# Reading a Nanobody Interface, One Substitution at a Time

The target is a transcriptional regulator of the LuxR family from Spirosoma, and the binder is a nanobody; each chain is numbered sequentially from the first residue shown.

Target sequence: MQPDLSILSLQQKDIMRLLAKGLTDAAIATRLSLSVAVVLAHKQQMVDKLGLTDMAELTRISANVYL

Starting nanobody sequence: QVQLVESGGGLVQAGGSLRLSCAVSGRTSRIAVMGWFRQAPGKEREFVAGIDWSDDSTYVADSAKGRFTISRDNAKNSVYLQMDSLKPEDTALYYCAAFVPLRDGETGVVDYKVYWGQGTQVTVSS

Predicted complex (target, then binder):
């Protein structure tokens, strides 16, 4: 998998890294001092930007990129 | 298992206001977050505003901060986007989205399913 990460914000890359580590959205929100709603909005925007089908695919790609 | 119907779009002059509504039905007790997204022609869909279903905390994207407000009614089955000081660059198809947790039978929340409405067109003329 060769996603184009250059179109993501720094915060979105931080979220992607934490997804790869297996953190839940609530744990990501706590870690980054965000609400769960903001984390989910970022994830959906990443799904759209990367041309993915759903958030589960985003989590799988995150693991492939960062682990 | 969640149905979303947006309404309230239309044509408005720059500087004007619109209020979008999203009627939510089905298995609404499982919703964690509601949000508004928009997509202008030739652009990717972008986040506009969101509301946490558990405590009603809200957040608005920088492009809309100070101009748009997300809220829900007392029944908690409808979500609104109040759009003030509209600009031509706000012209887009606006979508309501519901984020519903998916559970692994043993471990709890493992992902989210996103439900979308059909969209409502907002056109801001100069």
């Amino acid at each position: 998998m060769q996603p184009d990460l250059s179109i993501l914000s720094l915060q979105q890359k931080d979220i992607m890294r934490l997804l790869a580590k297996g953190l839940t959205d609530a744990a990501i929100a706590t870690r980054l001092s965000l609400s769960v709603a903001v984390v989910l909005a970022h994830k959906q925007q990443m799904v759209d930007k990367l041309g993915l089908t759903d958030m589960a695919e985003l989590t799988r790609i995150s693991a492939n990129v960062y682990l | 298992q969640v149905q979303l119907v947006e309404s309230g779009g239309g044509l408005v002059q720059a500087g004007g206001s619109l209020r979008l509504s999203c009627a939510v039905s089905g298995r609404t007790s499982r919703i964690a977050v509601m949000g508004w997204f928009r997509q202008a022609p030739g652009k990717e869909r972008e986040f506009v505003a969101g509301i946490d279903w558990s405590d009603d905390s809200t957040y608005v994207a920088d492009s809309a901060k100070g101009r748009f407000t997300i809220s829900r009614d007392n029944a908690k089955n409808s979500v609104y986007l109040q759009m003030d000081s509209l600009k031509p660059e706000d012209t887009a198809l606006y979508y309501c989205a519901a984020f519903v947790p998916l559970r692994d039978g043993e471990t709890g929340v493992v992902d989210y399913k996103v439900y979308w409405g059909q969209g409502t067109q907002v056109t801001v003329s100069s």

All structures and effects described here are computed from modelled interfaces, and none has been measured in an experiment.

## 1. Val33Tyr + Asp111Ser

Q: Binder residue 33 sits in CDR1 and residue 111 in CDR3. What happens when the starting design takes Val33Tyr + Asp111Ser, one substitution adding a large aromatic ring and the other removing a negative charge?

A: The double mutant is predicted to be neutral, so the starting design remains the running best. Val33 rests against the target's Ala37 and Leu40; Tyr33 keeps both and adds Val36. Asp111 packs against Met55 and Ala56, and its side chain hydrogen-bonds to the backbone of Ala56. Ser111 keeps only faint contact with those two residues. The gain at one position may offset the loss at the other, but the pair was changed together, so neither effect can be isolated.

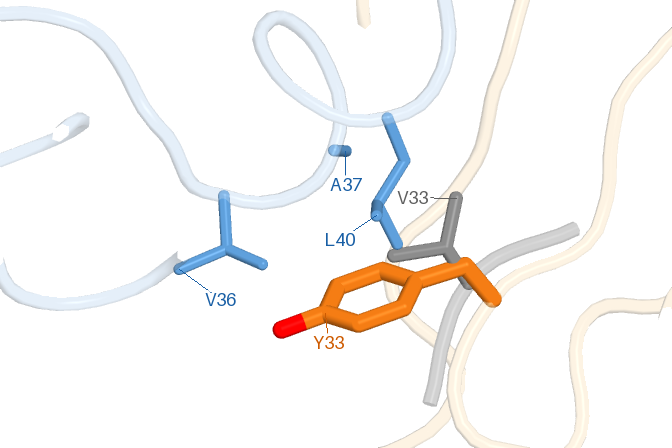
Val33Tyr + Asp111Ser near target residues Val36, Ala37 and Leu40, with the old side chain in gray, the new one in orange and the target's residues in blue. Only one of the repeated predictions is pictured each time, with dashes for its possible hydrogen bonds; a bond that most other predictions lack is treated as absent in the text.

## 2. Tyr112Leu

Q: Tyr112 lies in CDR3. How does the running best respond to Tyr112Leu, which swaps an aromatic side chain with a hydroxyl for a smaller, purely aliphatic one?

A: This mutant is predicted to be strongly deleterious, and the running best is unchanged. Tyr112 packs against the target's Leu40 and Met55. With Leu112, the model no longer settles on a reliable placement of the nanobody, so there are no new contacts to compare. Leucine is itself hydrophobic and could in principle suit such neighbours, so the old contacts alone do not explain the size of the drop.

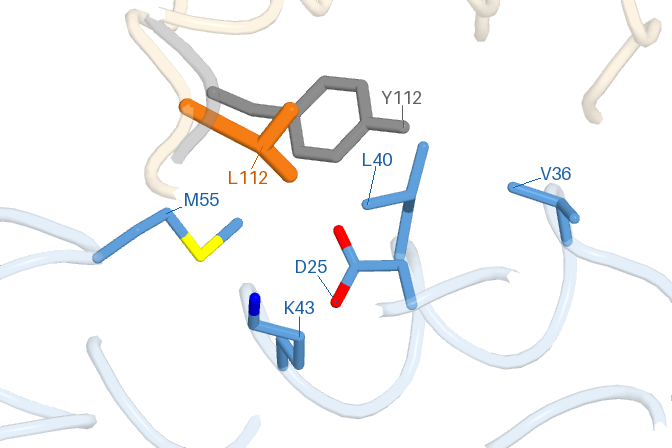
Tyr112Leu, drawn with target residues Asp25, Val36, Leu40, Lys43 and Met55.

## 3. Asp52Phe

Q: Residue 52 belongs to CDR2. What does Asp52Phe do, putting a bulky aromatic ring where there was a small, negatively charged side chain?

A: The mutant comes out behind in the prediction, and the running best stays as it is. Asp52 makes only slight contact with the target's Val36, so little is given up directly. The trouble is that the modelled complex with Phe52 has no dependable arrangement. One plausible inference is that the ring is too large for this spot, though without a trustworthy pose that cannot be checked.

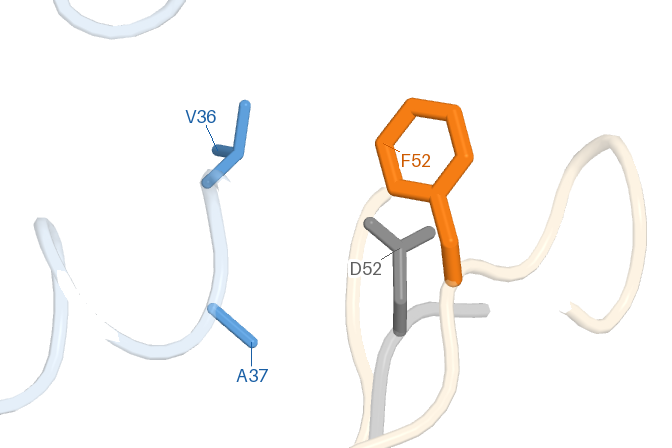
Asp52Phe, drawn with target residues Val36 and Ala37.

## 4. Phe99Met

Q: Phe99 is in CDR3. What is the effect of Phe99Met, which replaces a flat aromatic ring with a flexible, unbranched hydrophobic chain?

A: The prediction is neutral, and the running best is kept. Phe99 packs against three target residues: Leu40, Gln44 and Met55. Met99 holds on to Leu40 alone. Elsewhere, the binder's Asp111 gains a hydrogen bond to the target's Thr59. That new bond may help make up for the lost packing, while methionine, still hydrophobic, preserves the contact with Leu40.

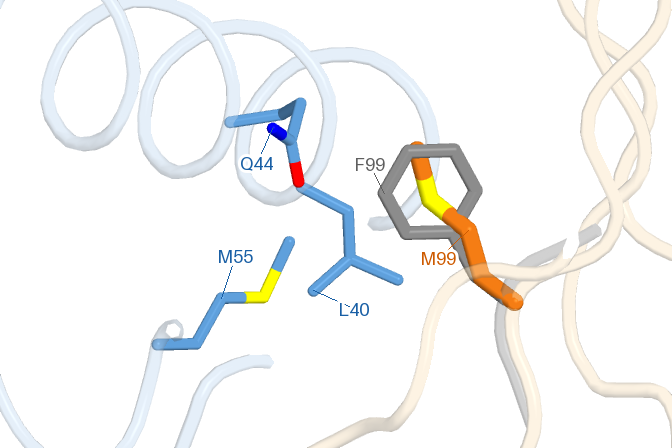
Phe99Met, drawn with target residues Leu40, Gln44 and Met55.

## 5. Tyr59Ile

Q: Tyr59 sits in CDR2. How does the running best fare with Tyr59Ile, which trades an aromatic side chain for a branched aliphatic one?

A: It fares about the same: the substitution is predicted to be neutral and is not carried forward. Tyr59 packs against the target's Ala37 and Val38, whereas Ile59 packs against Val38 only. The lost contact with Ala37 appears to matter little in the model, perhaps because one hydrophobic contact is still in place.

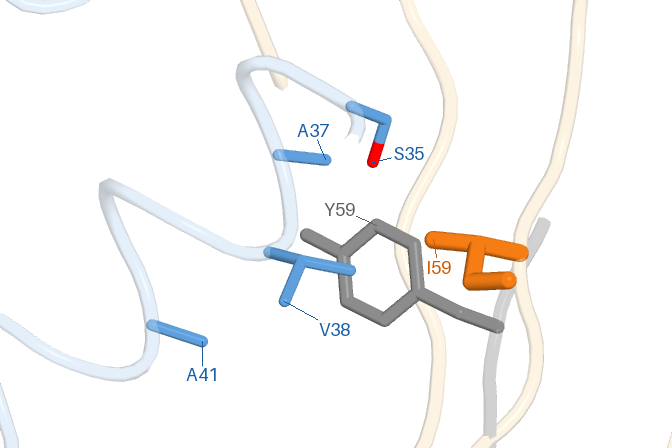
Tyr59Ile, drawn with target residues Ser35, Ala37, Val38 and Ala41.

## 6. Tyr59Gly

Q: The same CDR2 position can be stripped almost bare. What follows from Tyr59Gly, which removes the side chain altogether?

A: Again the prediction is neutral, and the running best does not change. The packing of Tyr59 against the target's Ala37 and Val38 disappears, and Gly59 merely brushes Ser35 and Val38. Since even this loss has no clear predicted cost, the side chain at position 59 seems to contribute little to the modelled interface.

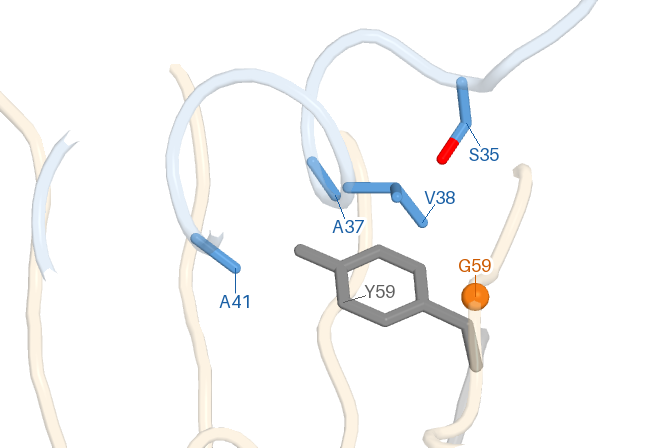
Tyr59Gly, drawn with target residues Ser35, Ala37, Val38 and Ala41.

## 7. Val114Ala

Q: Val114 is near the end of CDR3. What does Val114Ala do, trimming one small hydrophobic side chain to a smaller one?

A: The mutant is predicted to be neutral, and the running best stands. Val114 has only light contact with the target's Gln44 and Met55, and Ala114 touches Gln44 just as lightly. The binder's Phe99 also loses its packing against Gln44. With so little contact at position 114 to begin with, a small effect is unsurprising.

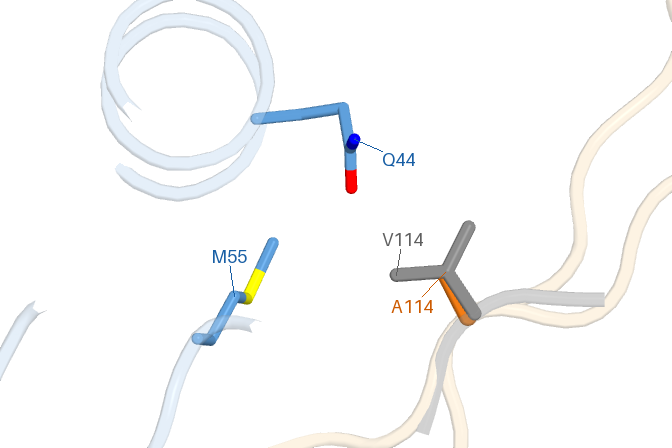
Val114Ala, drawn with target residues Gln44 and Met55.

## 8. Tyr112Val

Q: Back in CDR3, how does the running best take Tyr112Val, which puts a compact, branched aliphatic side chain in place of the aromatic one?

A: Neither ahead nor behind: the prediction is neutral, and Tyr112 is retained. Val112 packs against the same two target residues as Tyr112 does, Leu40 and Met55, which fits the unchanged result. Beside the large predicted loss for Tyr112Leu, this is puzzling, since valine and leucine are both aliphatic. Hydrophobic character alone therefore does not decide what works here, and the contacts do not show what does.

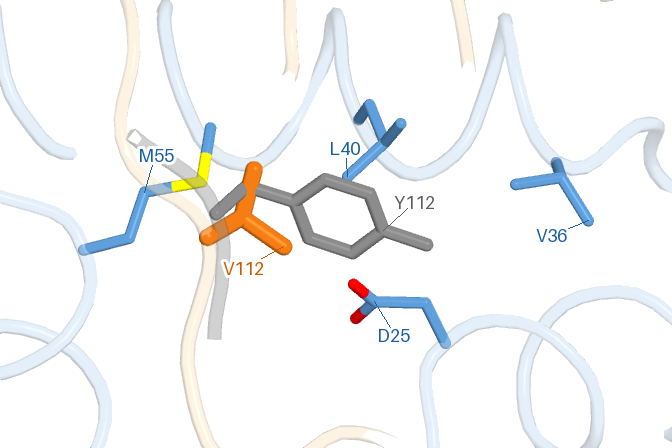
Tyr112Val, drawn with target residues Asp25, Val36, Leu40 and Met55.

## 9. Asp111Thr + Tyr112His

Q: Now two CDR3 neighbours change together. What happens with Asp111Thr + Tyr112His, one substitution replacing a charge with a small polar side chain and the other replacing tyrosine with a smaller, more polar ring?

A: The double mutant is predicted to be beneficial and becomes the running best. Thr111 still packs against the target's Ala56 but gives up Met55 and the side-chain hydrogen bond to the backbone of Ala56. His112 keeps Leu40, loses Met55 and gains a hydrogen bond to Asp25. Other binder residues gain contacts too: Asp104 forms a salt bridge with the target's Arg60, Thr107 packs against Arg60, and Val114 packs against Met55. The added polar and charged contacts may account for the improvement, but the two substitutions cannot be credited separately.

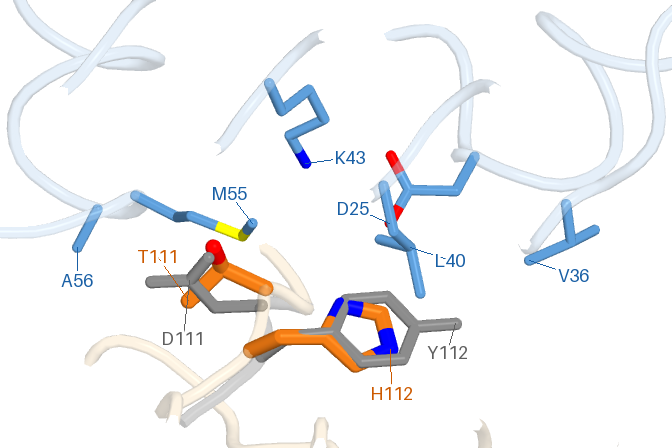
Asp111Thr + Tyr112His, drawn with target residues Asp25, Val36, Leu40, Lys43, Met55 and Ala56.

## 10. Val33Leu

Q: In CDR1, what does Val33Leu do to the new running best, extending one aliphatic side chain to a slightly longer one?

A: It comes out behind in the prediction, so Val33 stays. Val33 packs against the target's Ala37 and Leu40, while Leu33 reaches only Ala37. The extra size brings no extra contact, and the lost packing against Leu40 is a likely contributor to the drop.

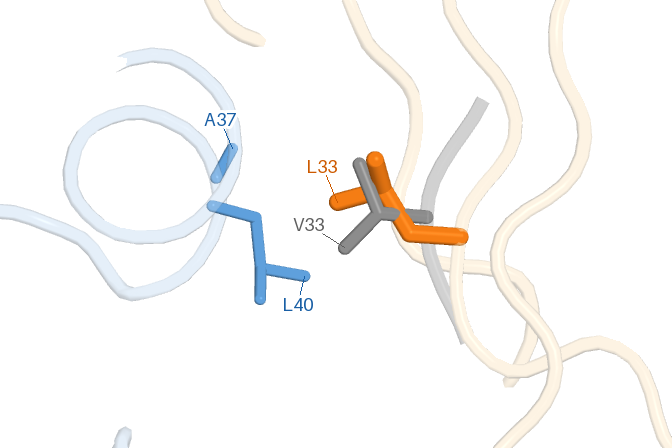
Val33Leu, drawn with target residues Ala37 and Leu40.

## 11. Val114Tyr

Q: What becomes of the running best under Val114Tyr, which places a large aromatic side chain near the end of CDR3?

A: The mutant is predicted to be strongly deleterious and is set aside. In the running best, Val114 packs against the target's Met55. Once Tyr114 replaces it, the modelling gives no trustworthy position for the binder. Tyrosine is far larger than valine, so crowding is a reasonable inference, though not one the model shows directly.

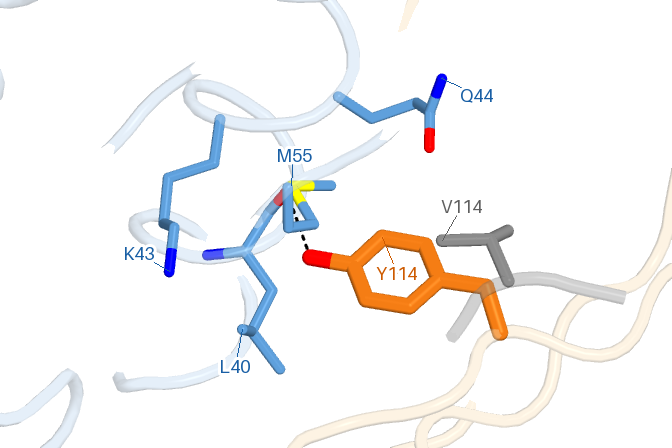
Val114Tyr, drawn with target residues Leu40, Lys43, Gln44 and Met55.

## 12. His112Lys

Q: His112 is in CDR3. What is the result of His112Lys, which exchanges a ring for a long, flexible, positively charged chain?

A: The prediction is a large loss, and His112 is kept. His112 hydrogen-bonds to the target's Asp25 and packs against Leu40. With Lys112, no pose can be relied on. A positive charge might be expected to suit the negatively charged Asp25, so simple charge matching does not explain this outcome.

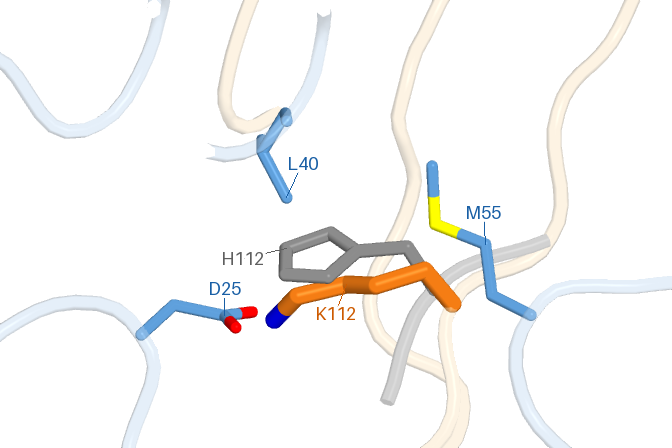
His112Lys, with the variant laid onto the earlier design's pose and target residues Asp25, Leu40 and Met55 drawn.

## 13. Phe99Ile

Q: How does the running best respond to Phe99Ile, which replaces the CDR3 aromatic ring with a branched aliphatic side chain?

A: Badly, by a wide margin: the substitution is predicted to be strongly deleterious and goes no further. Phe99 packs against the target's Leu40, Gln44 and Met55, and the model with Ile99 yields no firm placement from which to read replacements. Phe99Met was neutral, but in the earlier background, so the two mutants are not a clean comparison. Both newcomers are hydrophobic, and the contacts do not reveal why they differ.

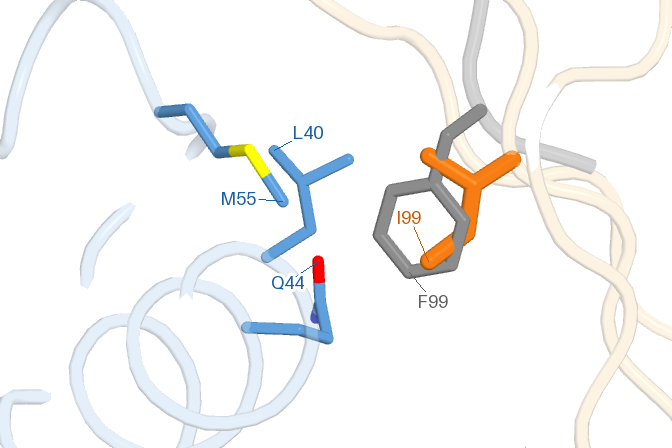
Phe99Ile, drawn with target residues Leu40, Gln44 and Met55.

## 14. Val114Ala, in the new background

Q: Val114Ala was tried earlier on the starting design. What does the same trimming do now that residues 111 and 112 are Thr and His?

A: This time the mutant is predicted to be beneficial, and it becomes the running best. Val114 gives up its packing against the target's Met55, and Ala114 only grazes Gln44. Meanwhile, the binder's Thr111 gains a hydrogen bond to Lys43, and His112 now packs against Asp25 as well. The smaller side chain may leave its neighbours freer to make these contacts, which would fit the neutral result in the earlier background, where those neighbours were different.

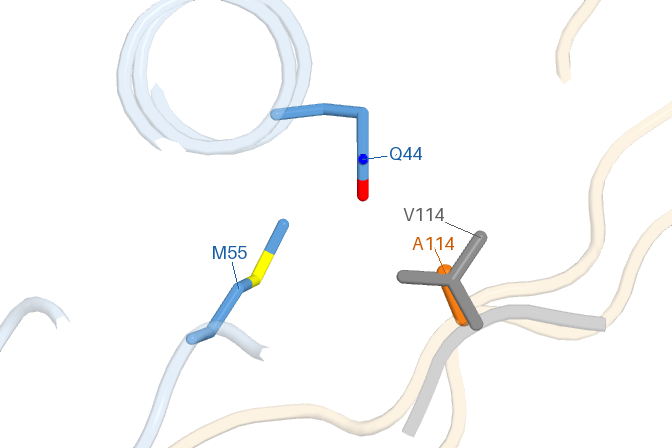
Val114Ala in the later background, drawn with target residues Gln44 and Met55.

## 15. Leu102Val

Q: Leu102 is in CDR3. What does Leu102Val bring, shortening one aliphatic side chain to another?

A: The mutant comes out ahead in the prediction and is carried forward as the running best. Yet neither Leu102 nor Val102 makes lasting contact with the target, and no other contact changes. The interface therefore offers no explanation. An indirect effect on the loop is possible, but nothing here demonstrates one.

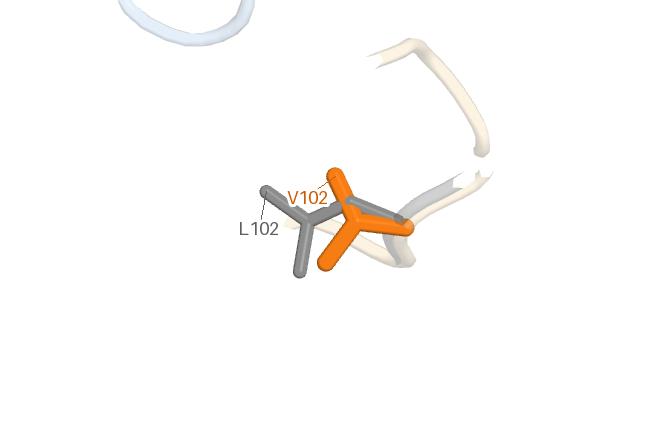
Leu102Val, with no target residue close enough to be drawn.

## 16. Glu106Val

Q: Also in CDR3, what does Glu106Val do, replacing a negatively charged side chain with a small hydrophobic one?

A: It is predicted to be neutral, so Glu106 remains in the running best. Glu106 both packs against the target's Arg60 and forms a salt bridge with it; Val106 keeps only the packing. Losing an opposite-charge pairing might be expected to hurt, but the binder's Asp104 also pairs with Arg60, which may cushion the loss.

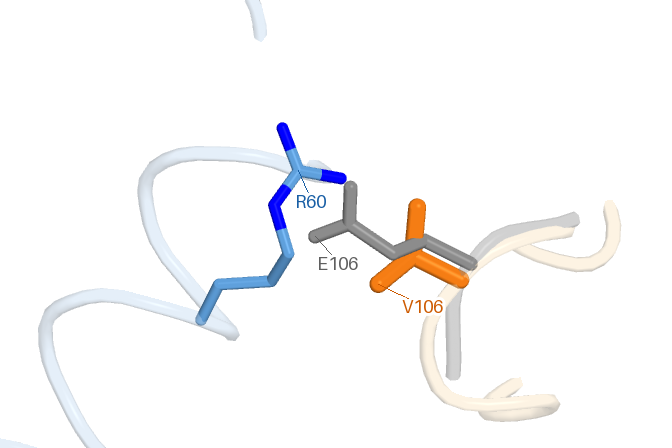
Glu106Val, drawn with target residue Arg60.

## 17. Asp52Val

Q: Returning to CDR2, what follows from Asp52Val, which swaps a negative charge for a compact hydrophobic side chain?

A: The substitution is predicted to be beneficial, and this mutant takes over as the running best. Asp52 has no stable contact with the target, while Val52 packs against Val36. Pairing two hydrophobic side chains is a sensible explanation. The earlier setback with Asp52Phe, seen in a different background, suggests that size matters here as well as hydrophobicity.

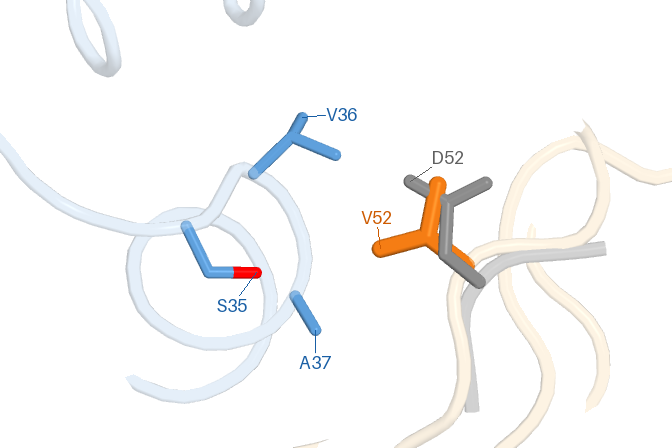
Asp52Val, drawn with target residues Ser35, Val36 and Ala37.

## 18. Tyr59Asn

Q: What does Tyr59Asn do in CDR2, replacing the aromatic side chain with a smaller polar one?

A: The prediction is neutral, and Tyr59 stays. In the running best, Tyr59 packs against the target's Val38. Asn59 keeps that contact and adds a hydrogen bond to Ser35, but the extra bond brings no clear predicted advantage. This agrees with the isoleucine and glycine mutants: position 59 is tolerant.

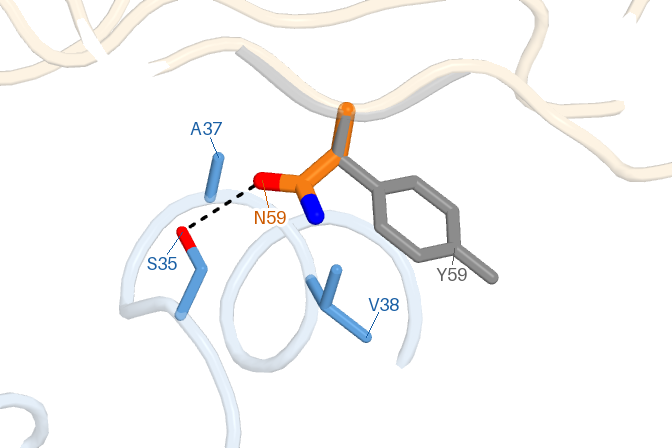
Tyr59Asn, drawn with target residues Ser35, Ala37 and Val38.

## The final design

The Asp52Val mutant remains the best overall. Relative to the start, it carries Asp52Val + Leu102Val + Asp111Thr + Tyr112His + Val114Ala, and it is predicted to be far better than the starting design, with a confidently modelled interface.

Final nanobody sequence: QVQLVESGGGLVQAGGSLRLSCAVSGRTSRIAVMGWFRQAPGKEREFVAGIVWSDDSTYVADSAKGRFTISRDNAKNSVYLQMDSLKPEDTALYYCAAFVPVRDGETGVVTHKAYWGQGTQVTVSS

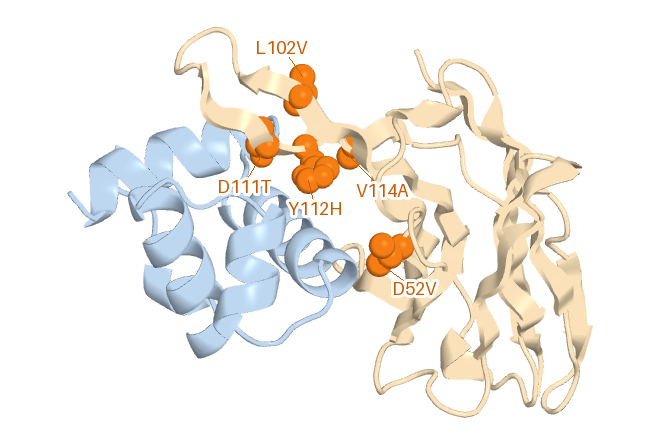
The whole final complex, with the target in pale blue, the binder in pale orange and the side chains that differ from the start shown as orange spheres.

## What this target wants from a binder

The predictions favor a hydrophobic core with polar and charged contacts around it. At the core, binder residues 33, 52 and 99 meet the target's Val36, Ala37, Leu40 and Met55. Position 33 favors a compact valine over leucine; tyrosine was tolerated, but only alongside Asp111Ser. Position 52 favors valine, with phenylalanine a poor choice. Position 99 is best left as phenylalanine: methionine was neutral in the starting background, and isoleucine failed badly in a later one.

In CDR3, Thr111 and His112 form a favorable pair that reaches Lys43, Ala56, Asp25 and Leu40, though their separate contributions remain unknown. At position 112, leucine and lysine are best avoided, each in the background where it was tested. Position 114 should stay small: alanine helps once that pair is present, while tyrosine is strongly disfavored. Acidic residues at 104 and 106 suit the target's Arg60, although Glu106 looks dispensable. Valine at 102 is favored for reasons the contacts do not show, and position 59 is free to vary.

The framework residues Phe37, Glu44, Arg45, Phe47 and Trp116 also touch the target, including a salt bridge from Arg45 to Asp48. None of them was varied, so keeping them is the cautious choice rather than a tested lesson.